Interviewer: What surface does this nanobody cover on its target, a PknH-like extracellular domain-containing protein from Streptomyces?

The target sequence is MSGCPALEELSKHSDEVQFATKTSAGFTFGADSELGEELHSDTPSKLSAGLRRLMHAQTSCPTYTMTSGSTPLTVTVHKDSAPRPGPDAYAYTTTLNGPGGTSVLKTAAVRRGNVLVMLVGAPALVDGHIKAAVAKLPAS

The starting nanobody is QVQLVESGGGLVQPGGRLRLSCAASGFTIFIKGMQWYRQSPGTERELVAAIIMFSGLTDYGDSVKGRFTISRDNAKTTVYLEMNSLKPEDTATYYCSALSVIGEYWGRGTQVTVSS

A model of the two together, with the target as the first chain:
């Protein structure tokens, strides 16, 4: 990363946002549509603190660059409305722009009890699946 | 945290083929790009190929363009390097790397040797 102190700082302390367990799944919807899901488990306080730190860093810089191989990519971040009311729910949209074109990805994250769900993918896929993903979590 | 494991290296004759794999585990949903680098003894590490995981956008080092192809499998969070028309100059340790918003991660490398 270049041009985002918050992301650079987070990368130096990546062990501080590590949770006790994790499962993940990937889903493909046609040639161009992908949805990633991660579930993490830990104590509610560790999930809440870690989620807050991750989302703060991810949304602190509206524009920054990253380099994929020798190719600079411009990253633009837009903070979105949370997928539900209350704490520990976040969403943001990332636009990756480079020589081969533009990709738009949405991230949504929600903690409920001792489980955190995160979705990443095309905005319509994330918006269409986040409520069901949250409904599967244990009540808090 | 992300762990990367390369496989598929070995000994091959000039003009031959190999396919390398690099599997990522851990916080893989935040990986934005994966790359292959190589290094021979006494040289600087050089870019071989790179791919953006969700777009499939690729980049290649000049010395491998047209001969090597990077591809991805997002369901497995794995990238592949198809190496064709191998030359003795391609002999190196090949390293996988991943760019994540949490950090940059590297594998331990796999040896590729192109020799008669």
């Amino acid at each position: 990363m270049s041009g985002c102190p918050a992301l650079e700082e987070l990368s130096k302390h990546s062990d501080e946002v590590q949770f006790a367990t994790k499962t993940s799944a990937g889903f493909t919807f046609g040639a161009d549509s992908e949805l990633g899901e991660e579930l993490h488990s830990d104590t509610p306080s560790k999930l809440s603190a870690g989620l807050r730190r991750l989302m703060h860093a991810q949304t602190s810089c509206p524009t920054y660059t990253m380099t994929s191989g020798s190719t600079p990519l411009t990253v633009t971040v837009h903070k979105d409305s949370a997928p539900r009311p209350g704490p520990d729910a976040y969403a943001y949209t990332t636009t990756l722009n480079g020589p081969g074109g533009t990709s738009v990805l949405k991230t949504a994250a929600v903690r409920r009890g001792n489980v955190l769900v995160m979705l990443v993918g095309a905005p319509a896929l994330v918006d269409g699946h986040i409520k069901a993903a949250v409904a599967k979590l244990p009540a808090s | 945290q992300v762990q990367l494991v390369e496989s598929g290296g070995g000994l091959v004759q000039p003009g031959g083929r190999l396919r390398l794999s690099c599997a990522a585990s851990g916080f893989t949903i935040f990986i934005k790009g994966m790359q292959w680098y190589r290094q021979s003894p006494g040289t600087e590490r050089e870019l071989v190929a790179a791919i953006i995981m969700f777009s499939g956008l690729t980049d290649y080092g000049d010395s491998v363009k047209g001969r090597f192809t990077i591809s991805r499998d997002n369901a497995k969070t794995t990238v592949y390097l198809e190496m064709n028309s191998l030359k003795p100059e391609d002999t190196a340790t090949y390293y996988c790397s991943a760019l994540s918003v949490i950090g940059e991660y590297w594998g331990r490398g796999t040896q590729v040797t192109v020799s008669s």

Designer: It lies across a sheet of strands and the neighboring helices and loops, a mix of nonpolar and polar side chains. All structures here are modeled, so every effect on binding is a prediction, not a measurement. Numbering is sequential along each chain and follows no antibody scheme.

Interviewer: I need a binder at least as good as the start. Does G26L/T28S/V101L clear that bar?

Designer: Yes, it is predicted to match it. In CDR1, L26 trades a backbone hydrogen bond to target K22 for packing, while S28 keeps the backbone bond to target E38. In CDR3, L101 bonds through its backbone to target Q58 and reaches T94. With no net gain, the starting design stays.

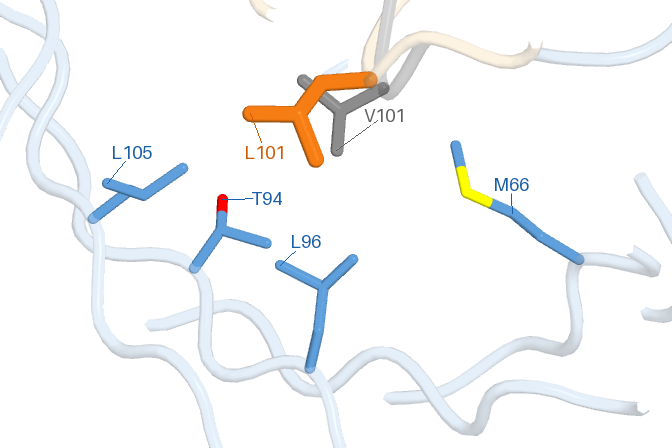
V101L near target M66, T94, L96 and L105, with the old binder overlaid on the new pose, the old side chain gray, the new orange and the target blue. Each close-up shows one of several predicted models, with close polar atoms joined by dashes; only those that persist from model to model count as bonds in the text.

Interviewer: Can the L57S mutant out-bind the starting design?

Designer: No, the prediction is a tie. L57 in CDR2 rests on target G100, whereas the smaller serine only grazes that loop. New polar contacts elsewhere, including a salt bridge from binder K76 to target E34, may compensate.

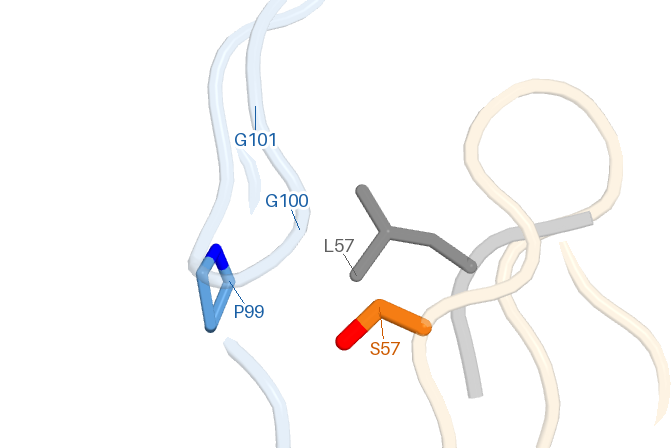
L57S beside target P99, G100 and G101.

Interviewer: Rank G26S/F54E/Y105R against the start. Which binds more strongly?

Designer: Neither; they look equivalent in the models. S26 loses the bond to target K22, E54 gives up packing on target L105, and R105 brings a like charge near target K22. These sound costly, but the pose shifts, and the contacts don't explain the tie.

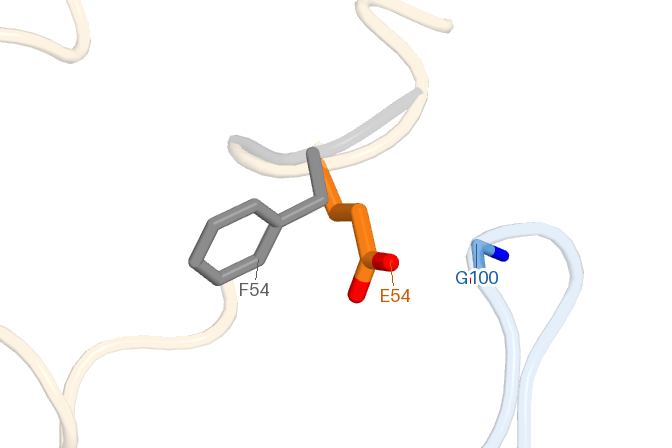
F54E near target G100, with the old binder overlaid on the new pose.

Interviewer: Is the binder improved by F54S/D59R/G103F?

Designer: It appears not; predicted binding worsens. Beforehand, F54 lies against target L105, D59 hydrogen-bonds to target S70, and G103 skims target S11. The mutant cannot be placed reliably, so its contacts offer no explanation.

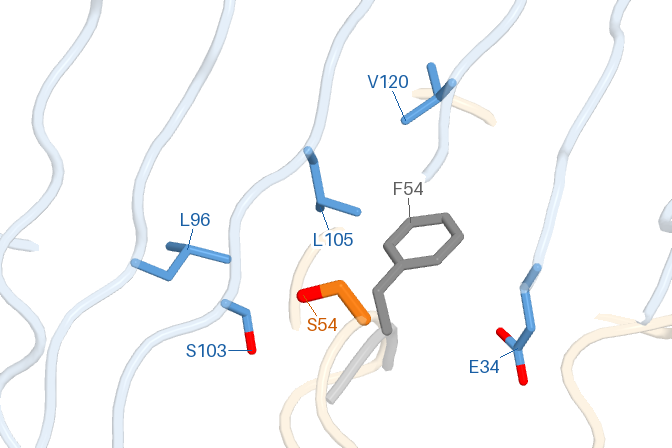
F54S overlaid on the earlier pose, near target E34, L96, S103, L105 and V120.

Interviewer: Is it a worse binder after I102M?

Designer: No, it is predicted to bind better. I102 in CDR3 only brushes the target helices, while methionine settles against target L10 and L54. Its longer, unbranched chain probably reaches these leucines more easily. This becomes the best design so far.

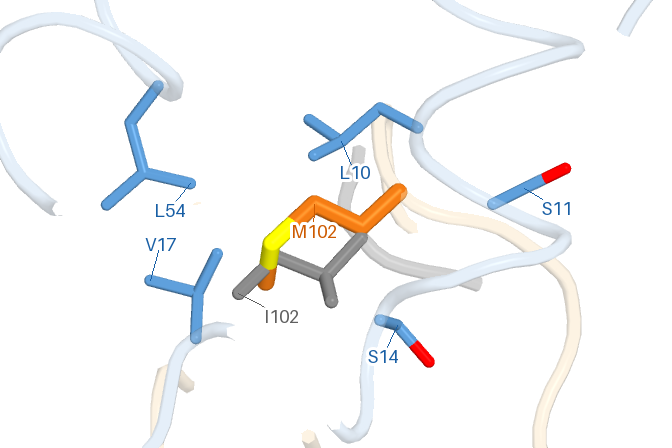
I102M among target L10, S11, S14, V17 and L54.

Interviewer: Relative to that design, is G33T/G103F tighter or looser?

Designer: Looser, by prediction. T33 meets target S68 and F103 meets target S11, where the glycines hardly touch. However, binder L99 loses target S68 and binder V101 loses target M66, so the added bulk may displace CDR3.

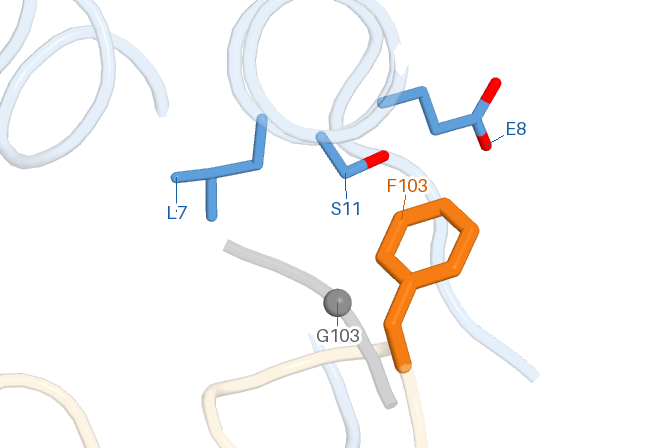
G103F beside target L7, E8 and S11.

Interviewer: Is F30I/G33V at least as good as the best design so far?

Designer: Yes, it is predicted to match it, in a different pose. Binder residue 30 moves from target Q58 and M118 to G36, E37 and V120, and V33 finds target M66, L73 and L96. Neither mutation is carried forward from this tie.

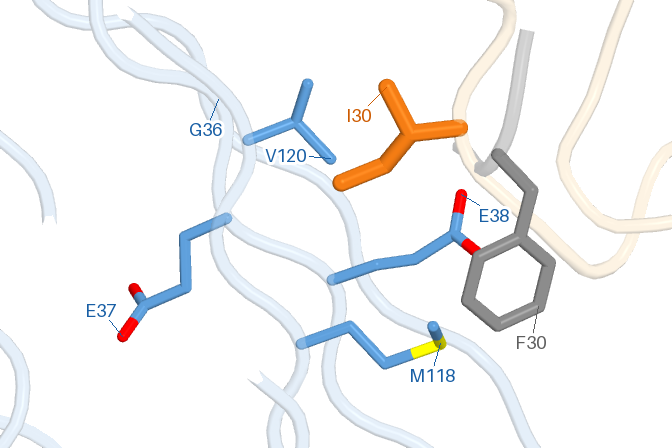
F30I near target G36, E37, E38, M118 and V120, with the old binder overlaid on the new pose.

Interviewer: Can G26S/I29V/S100G out-bind the best design so far?

Designer: No, it is predicted to fall short. Binder positions 26 and 29 lose their backbone bonds to target K22 and E38, and binder F27 leaves target V17, F19 and H40. Binder residue 100 makes little contact either way, so a loosened CDR1 is the likelier cause.

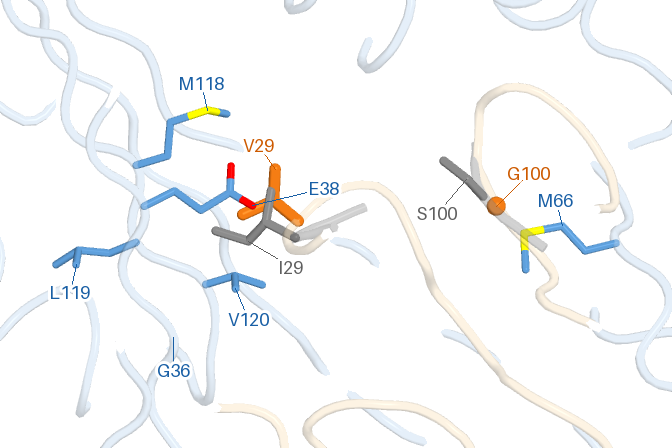
I29V/S100G with target G36, E38, M66, M118 and V120.

Interviewer: Which binds more strongly, D59T or the best design so far?

Designer: Neither, according to the models. Aspartate's hydrogen bond to target S70 gives way to threonine resting on target G100 in another pose, which suggests that this bond is replaceable.

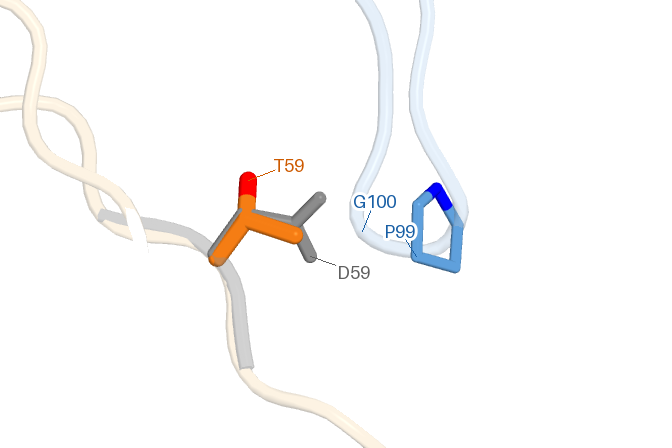
D59T near target P99 and G100, with the old binder overlaid on the new pose.

Interviewer: Does I29A/F30I/F54Y improve the binder?

Designer: It appears so in the prediction. A29 keeps the backbone bond to target E38 but vacates V120, I30 moves to target L54, and Y54 holds target V120 while exchanging L105 for G36. The pose shifts, adding hydrogen bonds from binder Y37 and S55 to target S68 and S103. Smaller CDR1 side chains may permit this reseating, though no mutation can take sole credit. All three are kept.

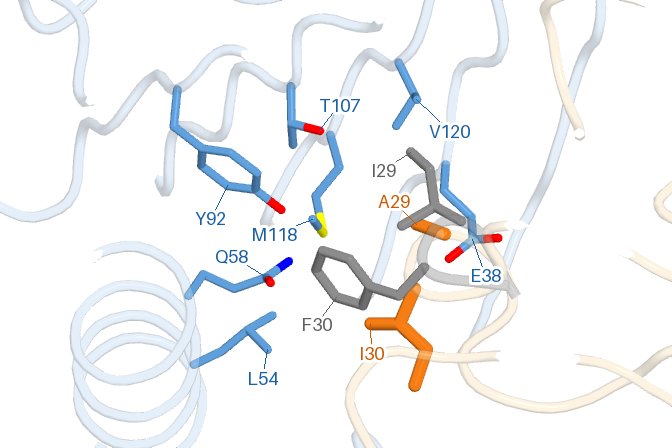
I29A/F30I with target E38, L54, Q58, M118 and V120.

Interviewer: Is this new design worse after Y54R/L57Y/V101I?

Designer: Yes, predicted binding is far worse. R54 leaves target G36 and V120 for L105, Y57 moves onto target T71, P99 and G100, and I101 loses target L7. The new bonds from binder Y37 and S55 also vanish. A charge beside nonpolar residues may contribute, but the mutations aren't separated.

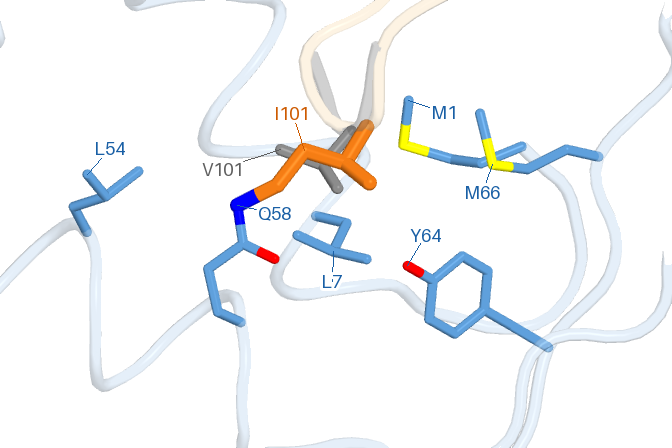
V101I among target M1, L7, L54, Q58, Y64 and M66.

Interviewer: Is G33L/L57I tighter or looser than the best design so far?

Designer: Tighter, as modeled. G33 has no lasting contact, whereas leucine reaches target M66 and L73, well-matched nonpolar partners. I57 gives up packing on target G101 and T102, only skimming the surface as the pose shifts. That points to L33 without proving it, and both mutations carry forward.

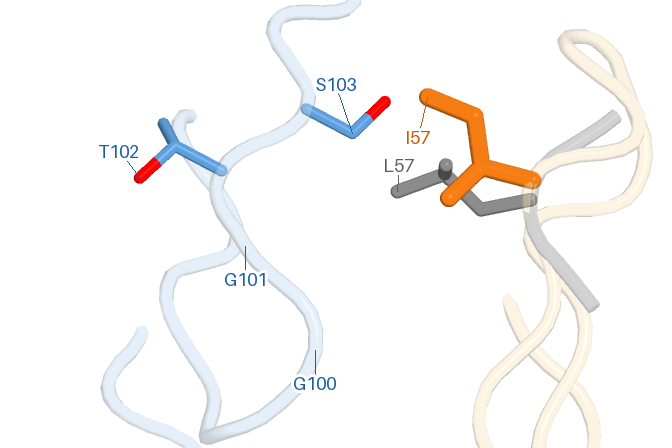
L57I beside target G100, G101, T102 and S103.

Interviewer: I need to at least equal that design. Does E104K clear the bar?

Designer: No, it falls short in the prediction. E104 touches target M1 and hydrogen-bonds to its backbone; lysine bonds to the backbone of target M66 instead. Binder F27 also loses target F19 and H40, so the charge reversal may unsettle more than CDR3.

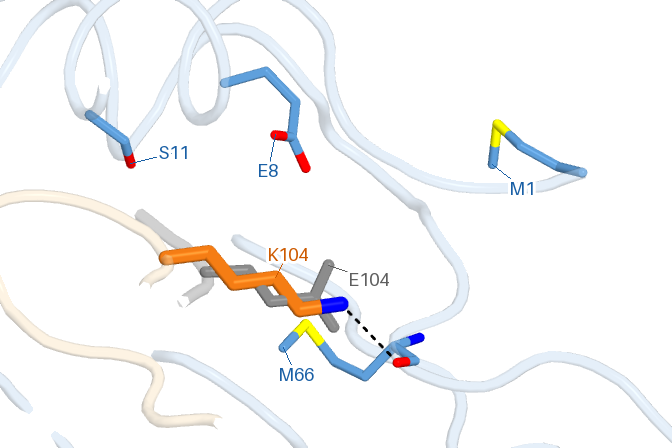
E104K with target M1, E8, S11 and M66.

Interviewer: Can M102L/E104Q out-bind the best design so far?

Designer: No, it is expected to bind more weakly. Q104 preserves glutamate's contacts, while L102 retains target L54 but loses S14 and V17. The reduced packing, the missing charge or both could be responsible.

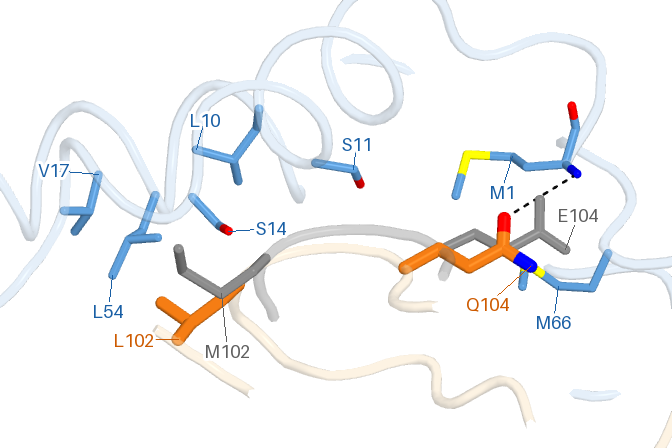
M102L/E104Q with target M1, S11, S14, V17, L54 and M66.

Interviewer: How does T28D/M102G rank against the best design so far?

Designer: The existing design is predicted to bind more strongly. D28 swaps hydrogen bonds with target K22 for bonds with F19 and H40. G102 has no side chain to replace methionine against target S14, V17 and L54, which plausibly leaves a gap.

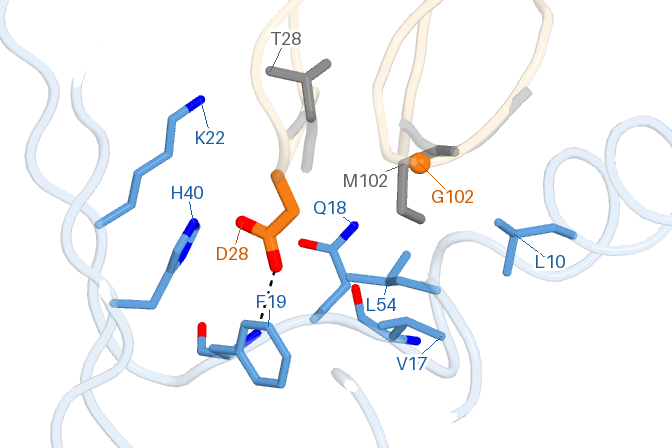
T28D/M102G with target V17, Q18, F19, K22, H40 and L54.

Interviewer: Is the binder improved by I30T?

Designer: Apparently not; computed binding worsens. Threonine still touches target M118 and V120 but loses isoleucine's packing and backbone bond at target E38, which binder T28 and A29 now bond to instead. A smaller, polar side chain probably covers this greasy patch less well.

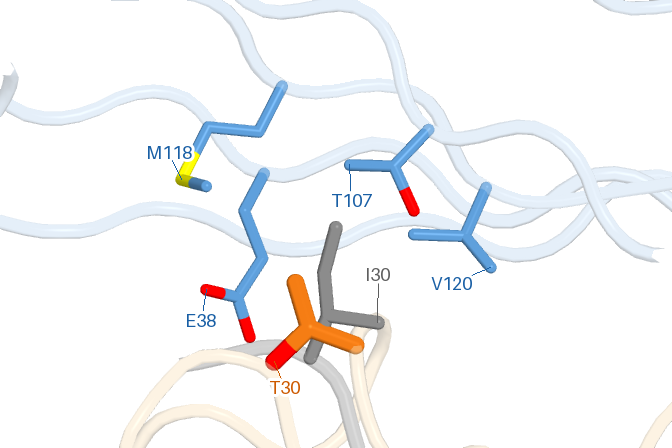
I30T near target E38, T107, M118 and V120.

Interviewer: Does A29I/M102L make it a worse binder?

Designer: No, predicted binding is about the same. A29 scarcely touches the target, while I29 reaches its F19, H40 and M118. Here L102 retains target S14, V17 and L54 and adds a backbone bond to S11, so leucine can apparently serve in some settings. The best design so far stays.

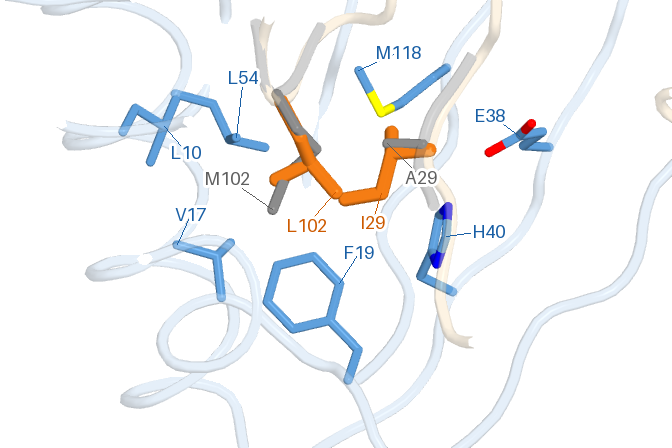
A29I/M102L with target V17, F19, E38, H40, L54 and M118.

Interviewer: Is the Y54M mutant tighter or looser?

Designer: Much looser, by prediction. Methionine leaves target G36 and V120 for E34, L35 and L105, and CDR1 loses contacts with target Q18, F19 and K22. Tyrosine's flat ring may steady this pose by lying over the glycine. That need seems pose-dependent, since the earlier mutant containing F54E ties with the start.

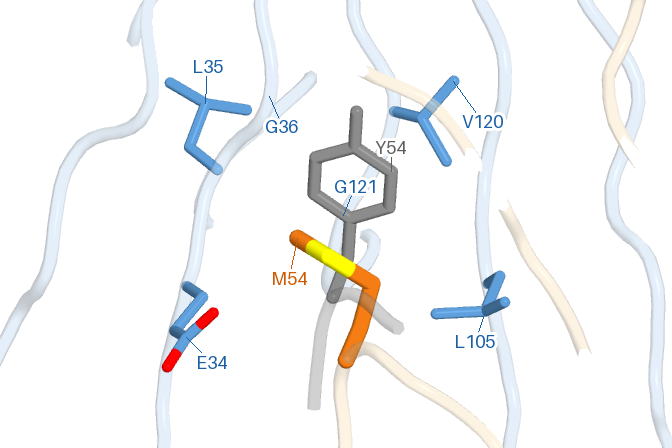
Y54M among target E34, L35, G36, L105 and V120.

Interviewer: Which design is best overall?

Designer: The one carrying I29A/F30I/G33L/F54Y/L57I/I102M. It is predicted to bind far better than the start, with moderate confidence in its modeled interface.

Its sequence is QVQLVESGGGLVQPGGRLRLSCAASGFTAIIKLMQWYRQSPGTERELVAAIIMYSGITDYGDSVKGRFTISRDNAKTTVYLEMNSLKPEDTATYYCSALSVMGEYWGRGTQVTVSS

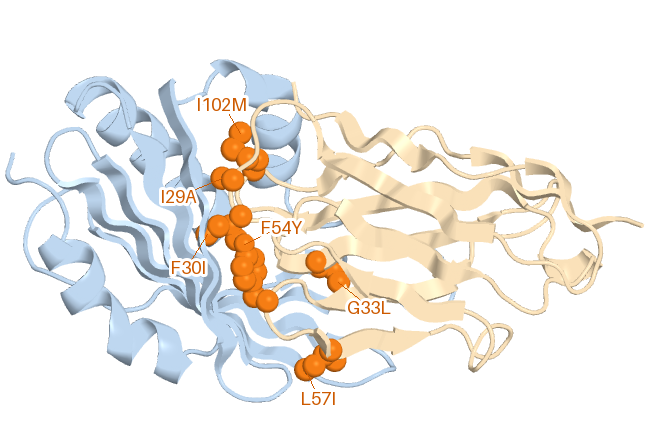
The final complex, with the target pale blue, the binder pale orange and side chains that differ from the start as orange spheres.

Interviewer: What does this target want from a binder?

Designer: The predictions favor well-fitted, largely nonpolar side chains from all three CDRs. Single mutations support M102 against target S14, V17 and L54, I30 against target E38, M118 and V120, and aromatic Y54 over target G36 and V120. L33 against target M66 and L73 looks useful, though its evidence comes from a pair.

Around that core, they favor acidic E104 near target M1, binder F27 on target F19 and H40, and CDR1 hydrogen bonds to target K22 and E38. They disfavor threonine at binder position 30, methionine at 54 and lysine at 104. Arginine at 54, glycine at 102 and phenylalanine at 103 are suspect too, but appear only alongside other mutations.